The target is a C-type cytochrome from Campylobacterota.

Target sequence: MKKLAVLTLAAATAVTLMAADGAALYKKCAGCHGMHGEKKALGKSAPIKGWSKEKLVEALKGYKAGTRNVYGMGALMKGQVANLSDADIEALADYISKL

Starting binder sequence: SEFEKKLYDVVSDINIEAFKQMEKENKKSKSEDAIKKSTKELSNFIKALSDIVIAVIDGGVDVDKFSIKNKKYKKLFDKFKDKVKEIIKEDNQ

This is the structural model for those sequences.
């Protein structure tokens, strides 16, 4: 006798894409790489100052994927960048390339 | 700023000490799982120091409000806090 109320819970999570902030992301890197990419990270890695955006994107993606292991730092760098999205990597690389 | 540079220099120095501690620990261990664990612990310590320094720089947060759970790095963490407080005192001249 009563109409069945079909509650369609459309849990379409509208994921609002926030613009990635390369400067804010780099603050987390400066302790190892220096404020301007000038330091040898952990006394081991070559400075990243002067790298192109394209080279930086390739390096960051390689570390996140676990396929890059320059200076034996691959596992540690993977831990640092694991949570970065592709947009984060683009913004970070763009920022670093302009240091 | 010179203040920010000094803080990031402290982070860099403490991170180098922590990395050397992990290298010494890993030389004693042959277990791949133990090496993965120690690497993750160092990664978390590095992230924690960076987050604290950012909070000090951006928000003036008292470094003594922070603690770490991992006793392995407690001595280095205490050293880090002491060096940060020294830099803040100098800057407040």
């Amino acid at each position: 006798m009563k109409k069945l109320a079909v509650l369609t819970l459309a849990a379409a999570t509208a994921v609002t894409l926030m613009a990635a902030d390369g400067a804010a992301l780099y603050k987390k890197c400066a302790g190892c790489h220096g404020m301007h990419g000038e330091k040898k990270a952990l006394g081991k890695s070559a400075p990243i100052k002067g790298w192109s955006k394209e080279k930086l994107v390739e390096a960051l993606k390689g570390y996140k994927a676990g396929t890059r292991n320059v200076y034996g730092m691959g596992a540690l760098m993977k831990g640092q960048v694991a949570n970065l999205s592709d947009a984060d990597i683009e913004a970070l690389a763009d920022y670093i390339s302009k240091l | 700023s010179e203040f920010e540079k000094k803080l990031y220099d402290v982070v860099s120095d403490i991170n180098i000490e922590a990395f050397k501690q992990m290298e010494k620990e890993n030389k004693k261990s042959k277990s791949e799982d133990a090496i993965k664990k120690s690497t993750k612990e160092l990664s978390n310590f590095i992230k924690a120091l960076s987050d604290i320094v950012i909070a000090v720089i951006d928000g003036g947060v008292d470094v003594d409000k922070f603690s770490i759970k991992n006793k392995k790095y407690k001595k280095l963490f205490d050293k880090f806090k002491d060096k940060v407080k020294e830099i803040i005192k100098e800057d407040n001249q």

All structures and effects described here are computational predictions, and none has been measured in a binding experiment.

## Mutant 1: F19R/E23Q

With the starting binder as the baseline, what does F19R/E23Q in helix 1 do?

The predicted effect is neutral, so neither change is kept. F19 lies against target L42, K44 and M73. Arginine hydrogen-bonds to that leucine's backbone, but gives up the methionine and brings positive charge near the lysine, perhaps an even trade. Position 23 only grazes target K44 either way.

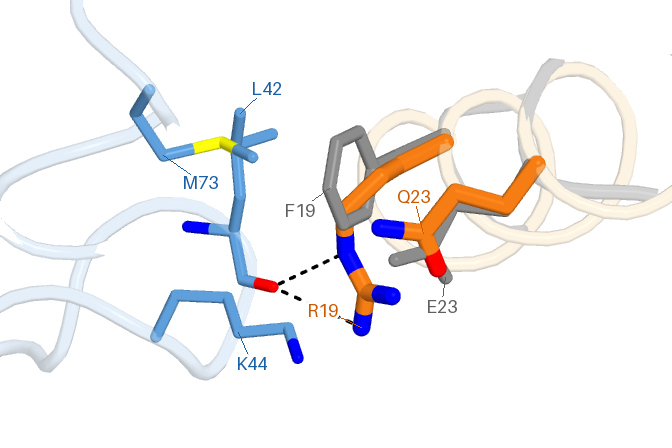
F19R/E23Q beside target L42, K44 and M73, with old side chains gray, new ones orange and target residues blue. Throughout, dashed lines are the polar contacts of just the one model drawn; some don't hold up in repeat predictions, and the text doesn't count them.

## Mutant 2: K5E

What follows from reversing a charge in helix 1 with K5E?

This mutant is expected to be a stronger binder and becomes the baseline. K5 hardly reaches target M35, whereas glutamate rests against it. That contact, and perhaps a better charge match to a lysine-rich target, may outweigh repulsion from nearby target E38.

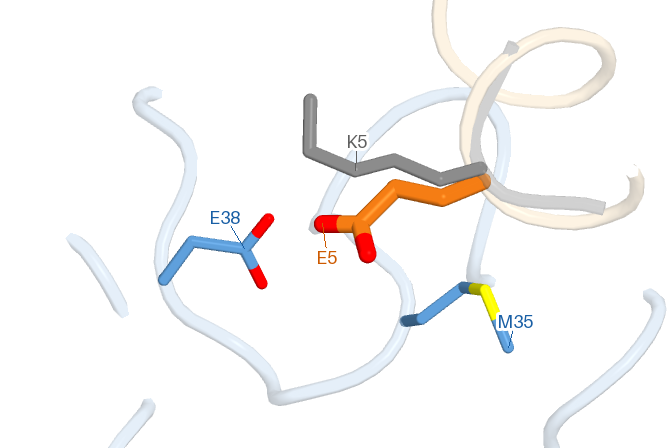
K5E with target M35 and E38.

## Mutant 3: N15Q

How does lengthening an amide side chain in helix 1 with N15Q play out?

It is expected to reduce affinity, and N15 stays. Asparagine sits against target C32, while glutamine hydrogen-bonds to its backbone. Binder S12 also trades its backbone-to-backbone bond with target G31 for another hydrogen bond there. The longer side chain may disturb a close fit.

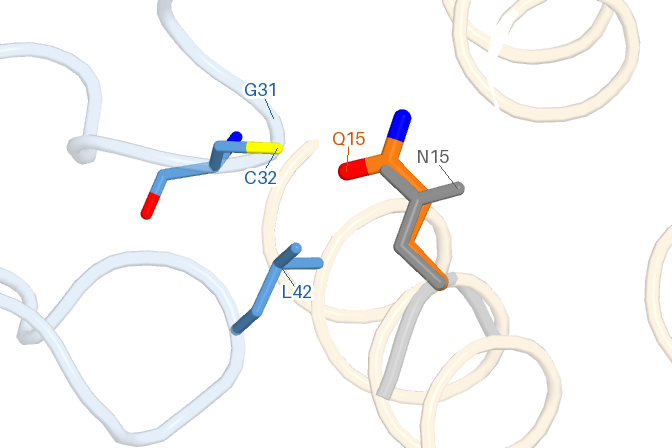
N15Q near target G31, C32 and L42.

## Mutant 4: S12D

What happens when S12D adds an acid to helix 1?

The predicted effect is negative, so the baseline stands. Aspartate keeps serine's backbone bond to target G31 and turns a simple contact with target K39 into a salt bridge, while binder N15 leaves target C32. Binder D9 already pairs with K39, so another acid may not repay the cost of shedding its water.

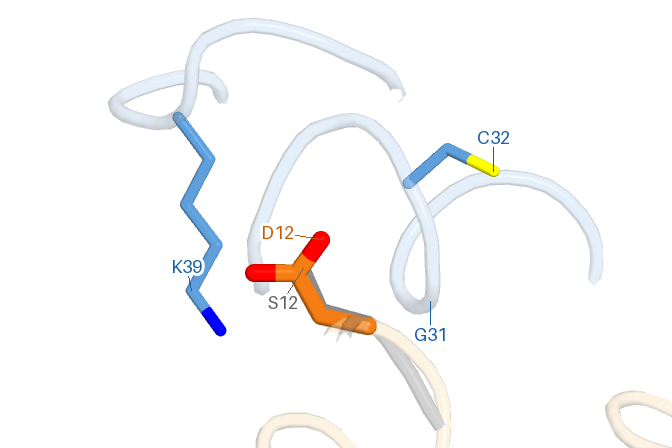
S12D with target G31, C32 and K39.

## Mutant 5: Y8F

Does removing a hydroxyl from helix 1 with Y8F matter?

Predicted affinity is about the same, and Y8 is retained. Phenylalanine loses the hydrogen bond to the backbone of target K27 but still covers target A30 and M35. Binder S50 also loses its bond to target K28. The ring seems to matter more than the hydroxyl.

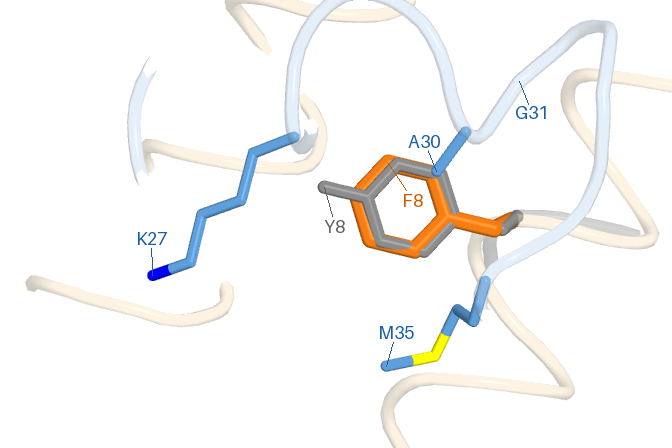
Y8F among target K27, A30, G31 and M35.

## Mutant 6: E4K

What does the charge reversal E4K do near the start of helix 1?

No real shift in affinity is expected, and the change is set aside. Both residues lean on target M35, probably through their methylene groups, which would leave the charge at the tip unimportant.

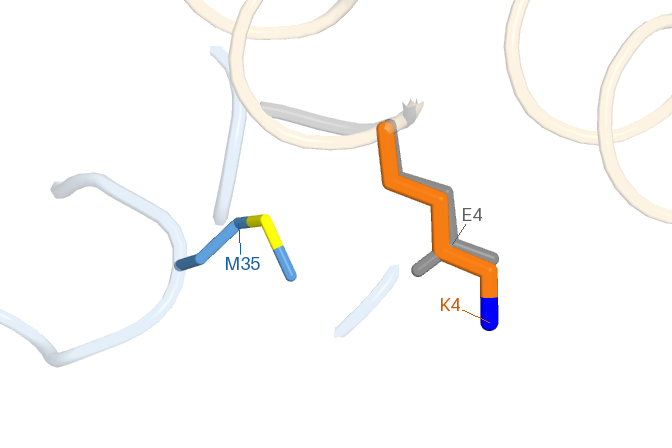
E4K beside target M35.

## Mutant 7: E5R/I54V

How does E5R/I54V, spanning helices 1 and 2, compare with the baseline?

It is expected to be a weaker binder, so both changes are dropped. Arginine keeps the contact with target M35 and removes the like-charge pairing with target E38. Isoleucine touches target K27 and K28, but the shorter valine reaches only K27. Lost packing or added positive charge could be responsible.

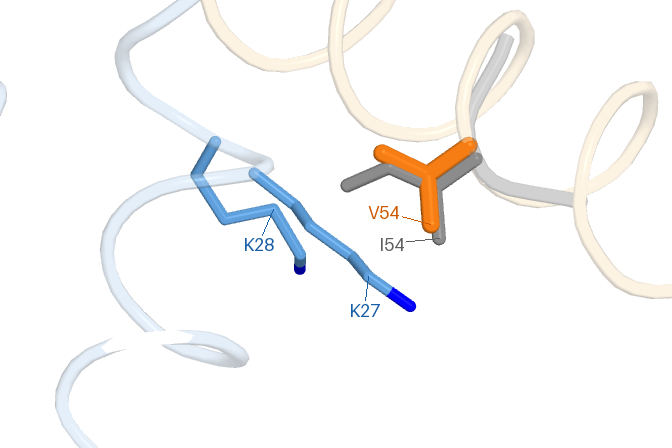
I54V with target K27 and K28.

## Mutant 8: K47M

What comes of removing a charge from helix 2 with K47M?

The predicted effect is negligible, and K47 remains. Lysine hydrogen-bonds to the backbone of target G79 and lies along target Q80. Methionine loses the bond and only brushes Q80, which suggests these contacts contribute little.

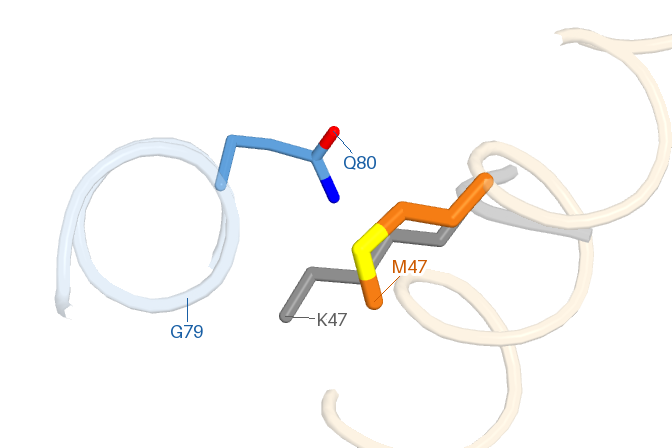
K47M near target G79 and Q80.

## Mutant 9: S12Y

What happens when S12Y places an aromatic ring in helix 1?

The change is expected to enhance affinity and joins E5 in the baseline. Tyrosine keeps serine's contacts with target G31 and K39, extends over target C32 and K40, and hydrogen-bonds to the K40 backbone. Binder N15 gains a bond to the backbone of target G31. The ring appears to fill space that serine and aspartate leave open.

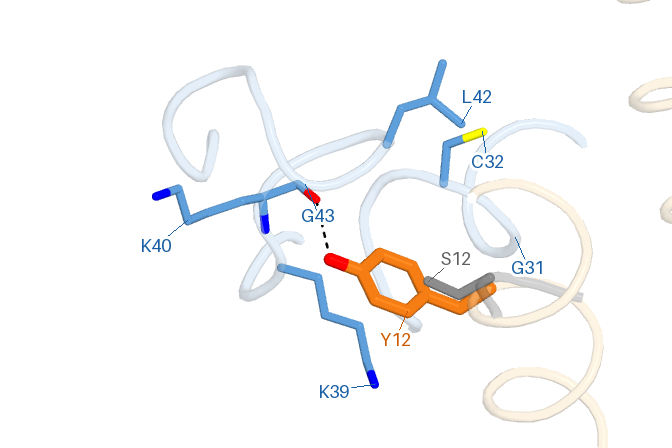
S12Y amid target G31, C32, K39, K40, L42 and G43.

## Mutant 10: Y8W/S43R

How does Y8W/S43R fare, with a larger residue in each of helices 1 and 2?

Its predicted effect is negative, and it is discarded. Tryptophan spreads over target K27, A30, G31 and M35 but lacks tyrosine's bond to K27. Arginine trades serine's hydrogen bonds to target Q80 for contact with target L76 and G79, and binder K47 loses hold of G79 and Q80. Disruption there is a plausible cause, though neither change is tested alone.

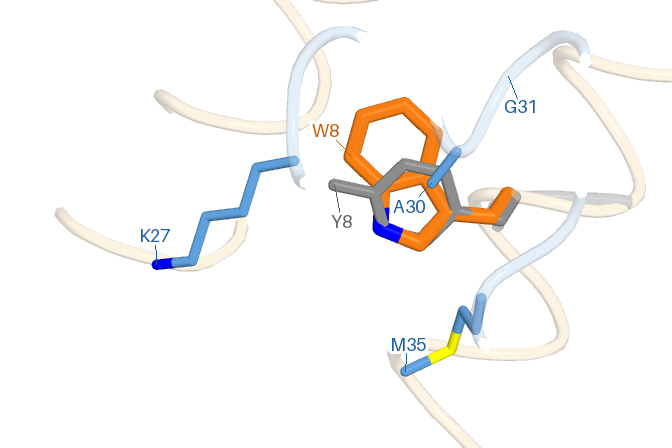
Y8W with target K27, A30, G31 and M35.

## Mutant 11: I16F/S50Y

What do the rings introduced by I16F/S50Y do in helices 1 and 2?

This mutant is expected to be a much weaker binder, leaving the baseline in place. Both keep the old contacts, with phenylalanine extending from target L42 to G43 and tyrosine from target K28 to G31. However, binder D58 loses its salt bridge to target K27, and binder K47 leaves target Q80. Either ring may wedge helix 2 out of position.

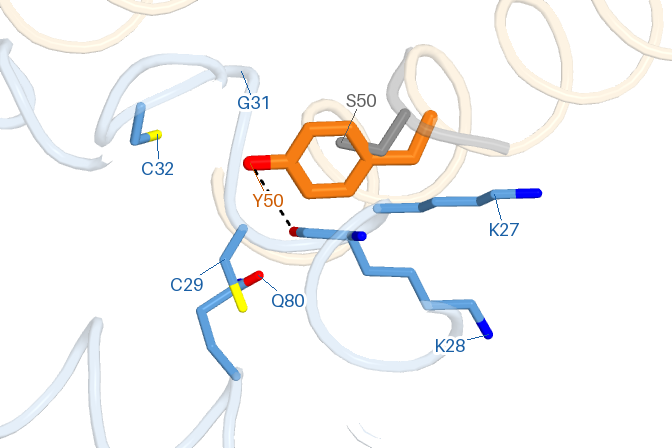
S50Y near target K27, K28, C29, G31, C32 and Q80.

## Mutant 12: Y8F

How does Y8F behave now that the binder carries Y12?

The predicted effect is again neutral, so tyrosine stays. Phenylalanine touches target K27 instead of hydrogen-bonding to it, and keeps target A30 and M35. Binder S50 again loses its bond to target K28. Both hydrogen bonds look dispensable.

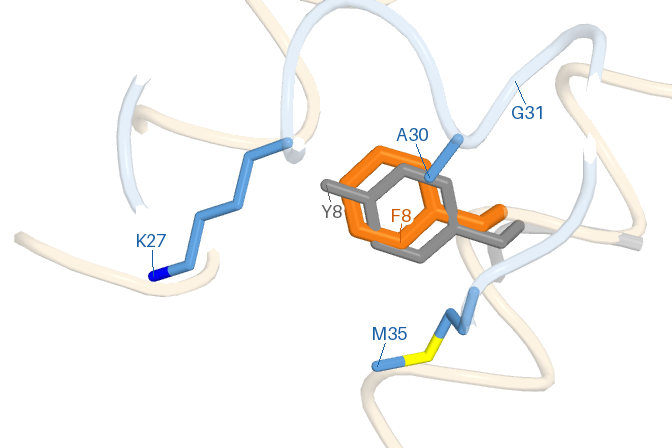
Y8F beside target K27, A30, G31 and M35.

## Mutant 13: I54F

What is the result of swapping one hydrophobic residue for another in helix 2 with I54F?

A large drop in affinity is predicted, and I54 is kept. Isoleucine nestles against target K27 and K28, whereas phenylalanine meets only K27. A branched aliphatic group probably fits the lysines' hydrocarbon stems better than a rigid ring.

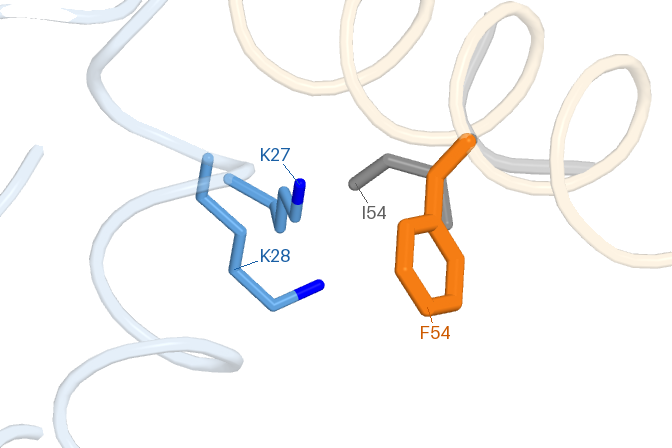
I54F with target K27 and K28.

## Mutant 14: L42E/S43L

What does L42E/S43L do to this stretch of helix 2?

Expected affinity is roughly unchanged, and neither change is adopted. Glutamate touches target L76 as the original leucine does. The new leucine at 43 replaces serine's hydrogen bonds to target Q80 with packing against G79 and Q80. That may offset losses elsewhere, including binder T39's contact with target A75.

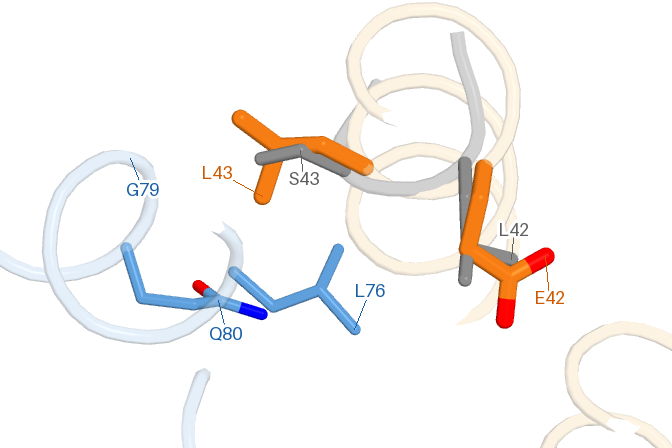
L42E/S43L beside target L76, G79 and Q80.

## Mutant 15: I54Y

How does a ring bearing a hydroxyl fare in helix 2, as I54Y?

The predicted effect is strongly negative, so the baseline holds. Tyrosine keeps target K27 but loses K28, and binder D58's salt bridge to K27 breaks. Phenylalanine fares poorly with that bridge intact, so ring shape is the likelier shared problem.

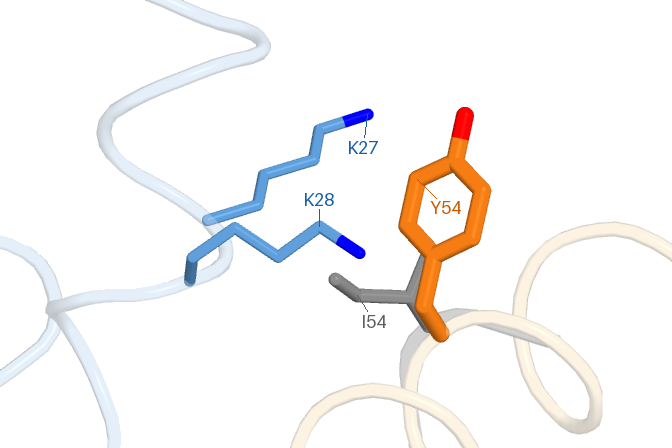
I54Y with target K27 and K28.

## Mutant 16: D9Q

What follows when D9Q neutralizes an acid in helix 1?

The mutant is expected to bind about as well as the baseline, which keeps D9. A hydrogen bond replaces the salt bridge to target K39, suggesting that a polar partner is enough for this lysine.

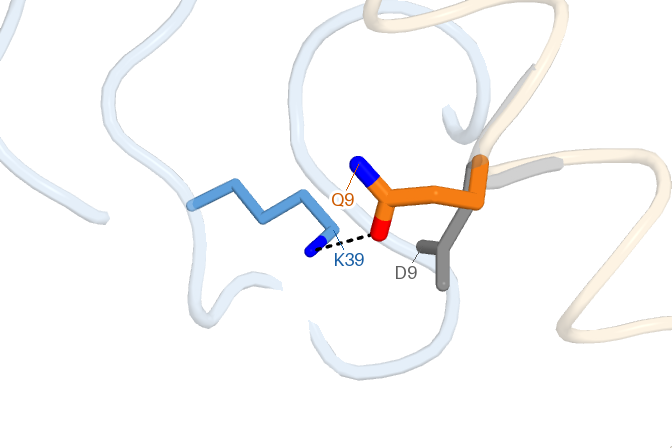
D9Q beside target K39.

## Mutant 17: D58E

Does lengthening an acid in helix 2 with D58E make a difference?

Essentially none is predicted, and D58 stays. Both acids form a salt bridge with target K27, whose flexible side chain can presumably accommodate either length.

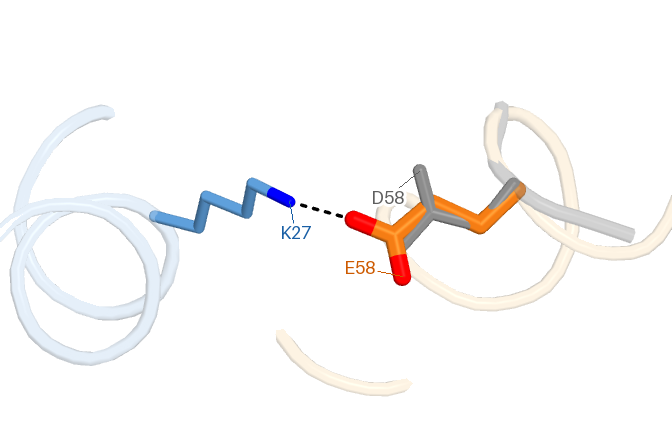
D58E beside target K27.

## Mutant 18: S43D/I88V

What is the effect of S43D/I88V, in helices 2 and 3?

The pair is expected to enhance affinity, and both changes enter the baseline. Aspartate keeps serine's hydrogen bonds to target Q80, adds a bond to its backbone and touches target G79, although binder S50 packs less against target K28. Position 88 has no lasting target contact before or after. D43 is the likelier contributor, but no mutant separates the two.

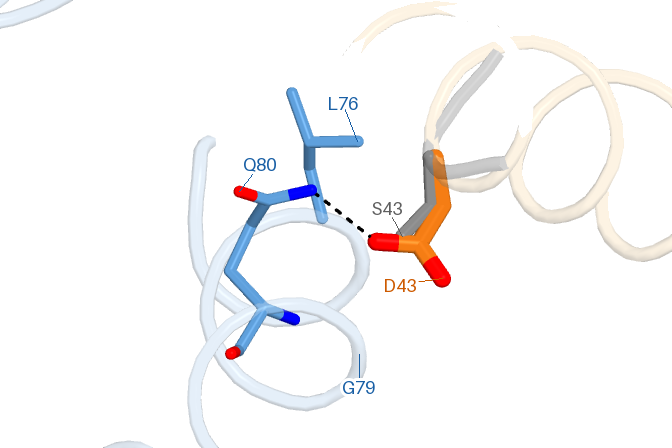
S43D with target L76, G79 and Q80.

## Mutant 19: L42Y/I46V

How does L42Y/I46V, enlarging one residue of helix 2 and shrinking another, turn out?

It is expected to reduce affinity sharply and is not kept. Tyrosine retains the contact with target L76 and also reaches target L42. Isoleucine sits against target C32 and L76, but valine loses L76 and scarcely meets C32. Binder N15 and D43 lose bonds to target G31 and Q80, respectively. A gap at 46, crowding at 42, or both could be responsible.

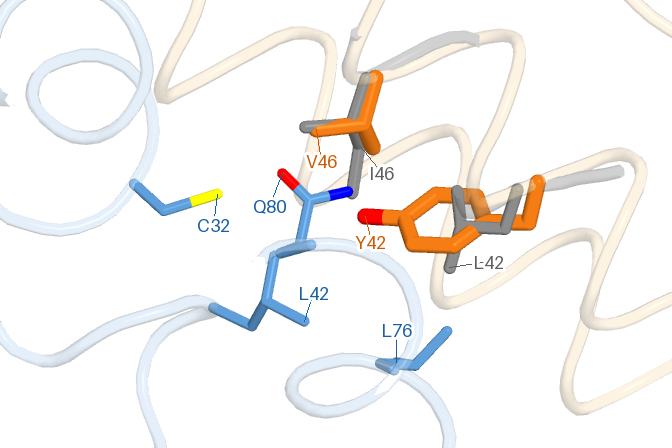
L42Y/I46V among target C32, L42, L76 and Q80.

## What the predictions favor

The best design is mutant 18, which carries K5E/S12Y/S43D/I88V and is expected to be a much stronger binder than the starting design.

Final binder sequence: SEFEEKLYDVVYDINIEAFKQMEKENKKSKSEDAIKKSTKELDNFIKALSDIVIAVIDGGVDVDKFSIKNKKYKKLFDKFKDKVKEIVKEDNQ

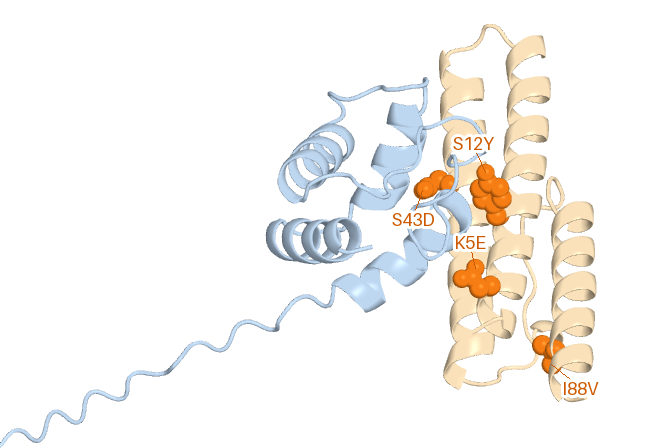
The final complex, with the target pale blue, the binder pale orange and side chains that differ from the start shown as orange spheres.

In binder helix 1, the predictions favor tyrosine at 12 to cover target C32, K39 and K40, and asparagine at 15 beside target G31 and C32. Glutamate suits 5, where it touches target M35 and, in the final model, hydrogen-bonds to target H36. Position 8 takes tyrosine or phenylalanine over target A30 and M35, while I16 and F19 supply hydrophobic contact with target L42.

In binder helix 2, they favor isoleucine at 54 against target K27 and K28. Aspartate at 43 facing target Q80 and isoleucine at 46 against target C32 and L76 are also preferred, though the evidence comes from paired changes. Either acid at 58 pairs with target K27, and binder positions 4, 9 and 47 tolerate the substitutions tried.

The changes to avoid are aromatic rings at 54, aspartate at 12 and glutamine at 15, along with the pairs E5R/I54V, Y8W/S43R and especially I16F/S50Y and L42Y/I46V. Overall, the modelled interface appears to reward side chains that fit the available space more than it rewards extra bulk or another salt bridge.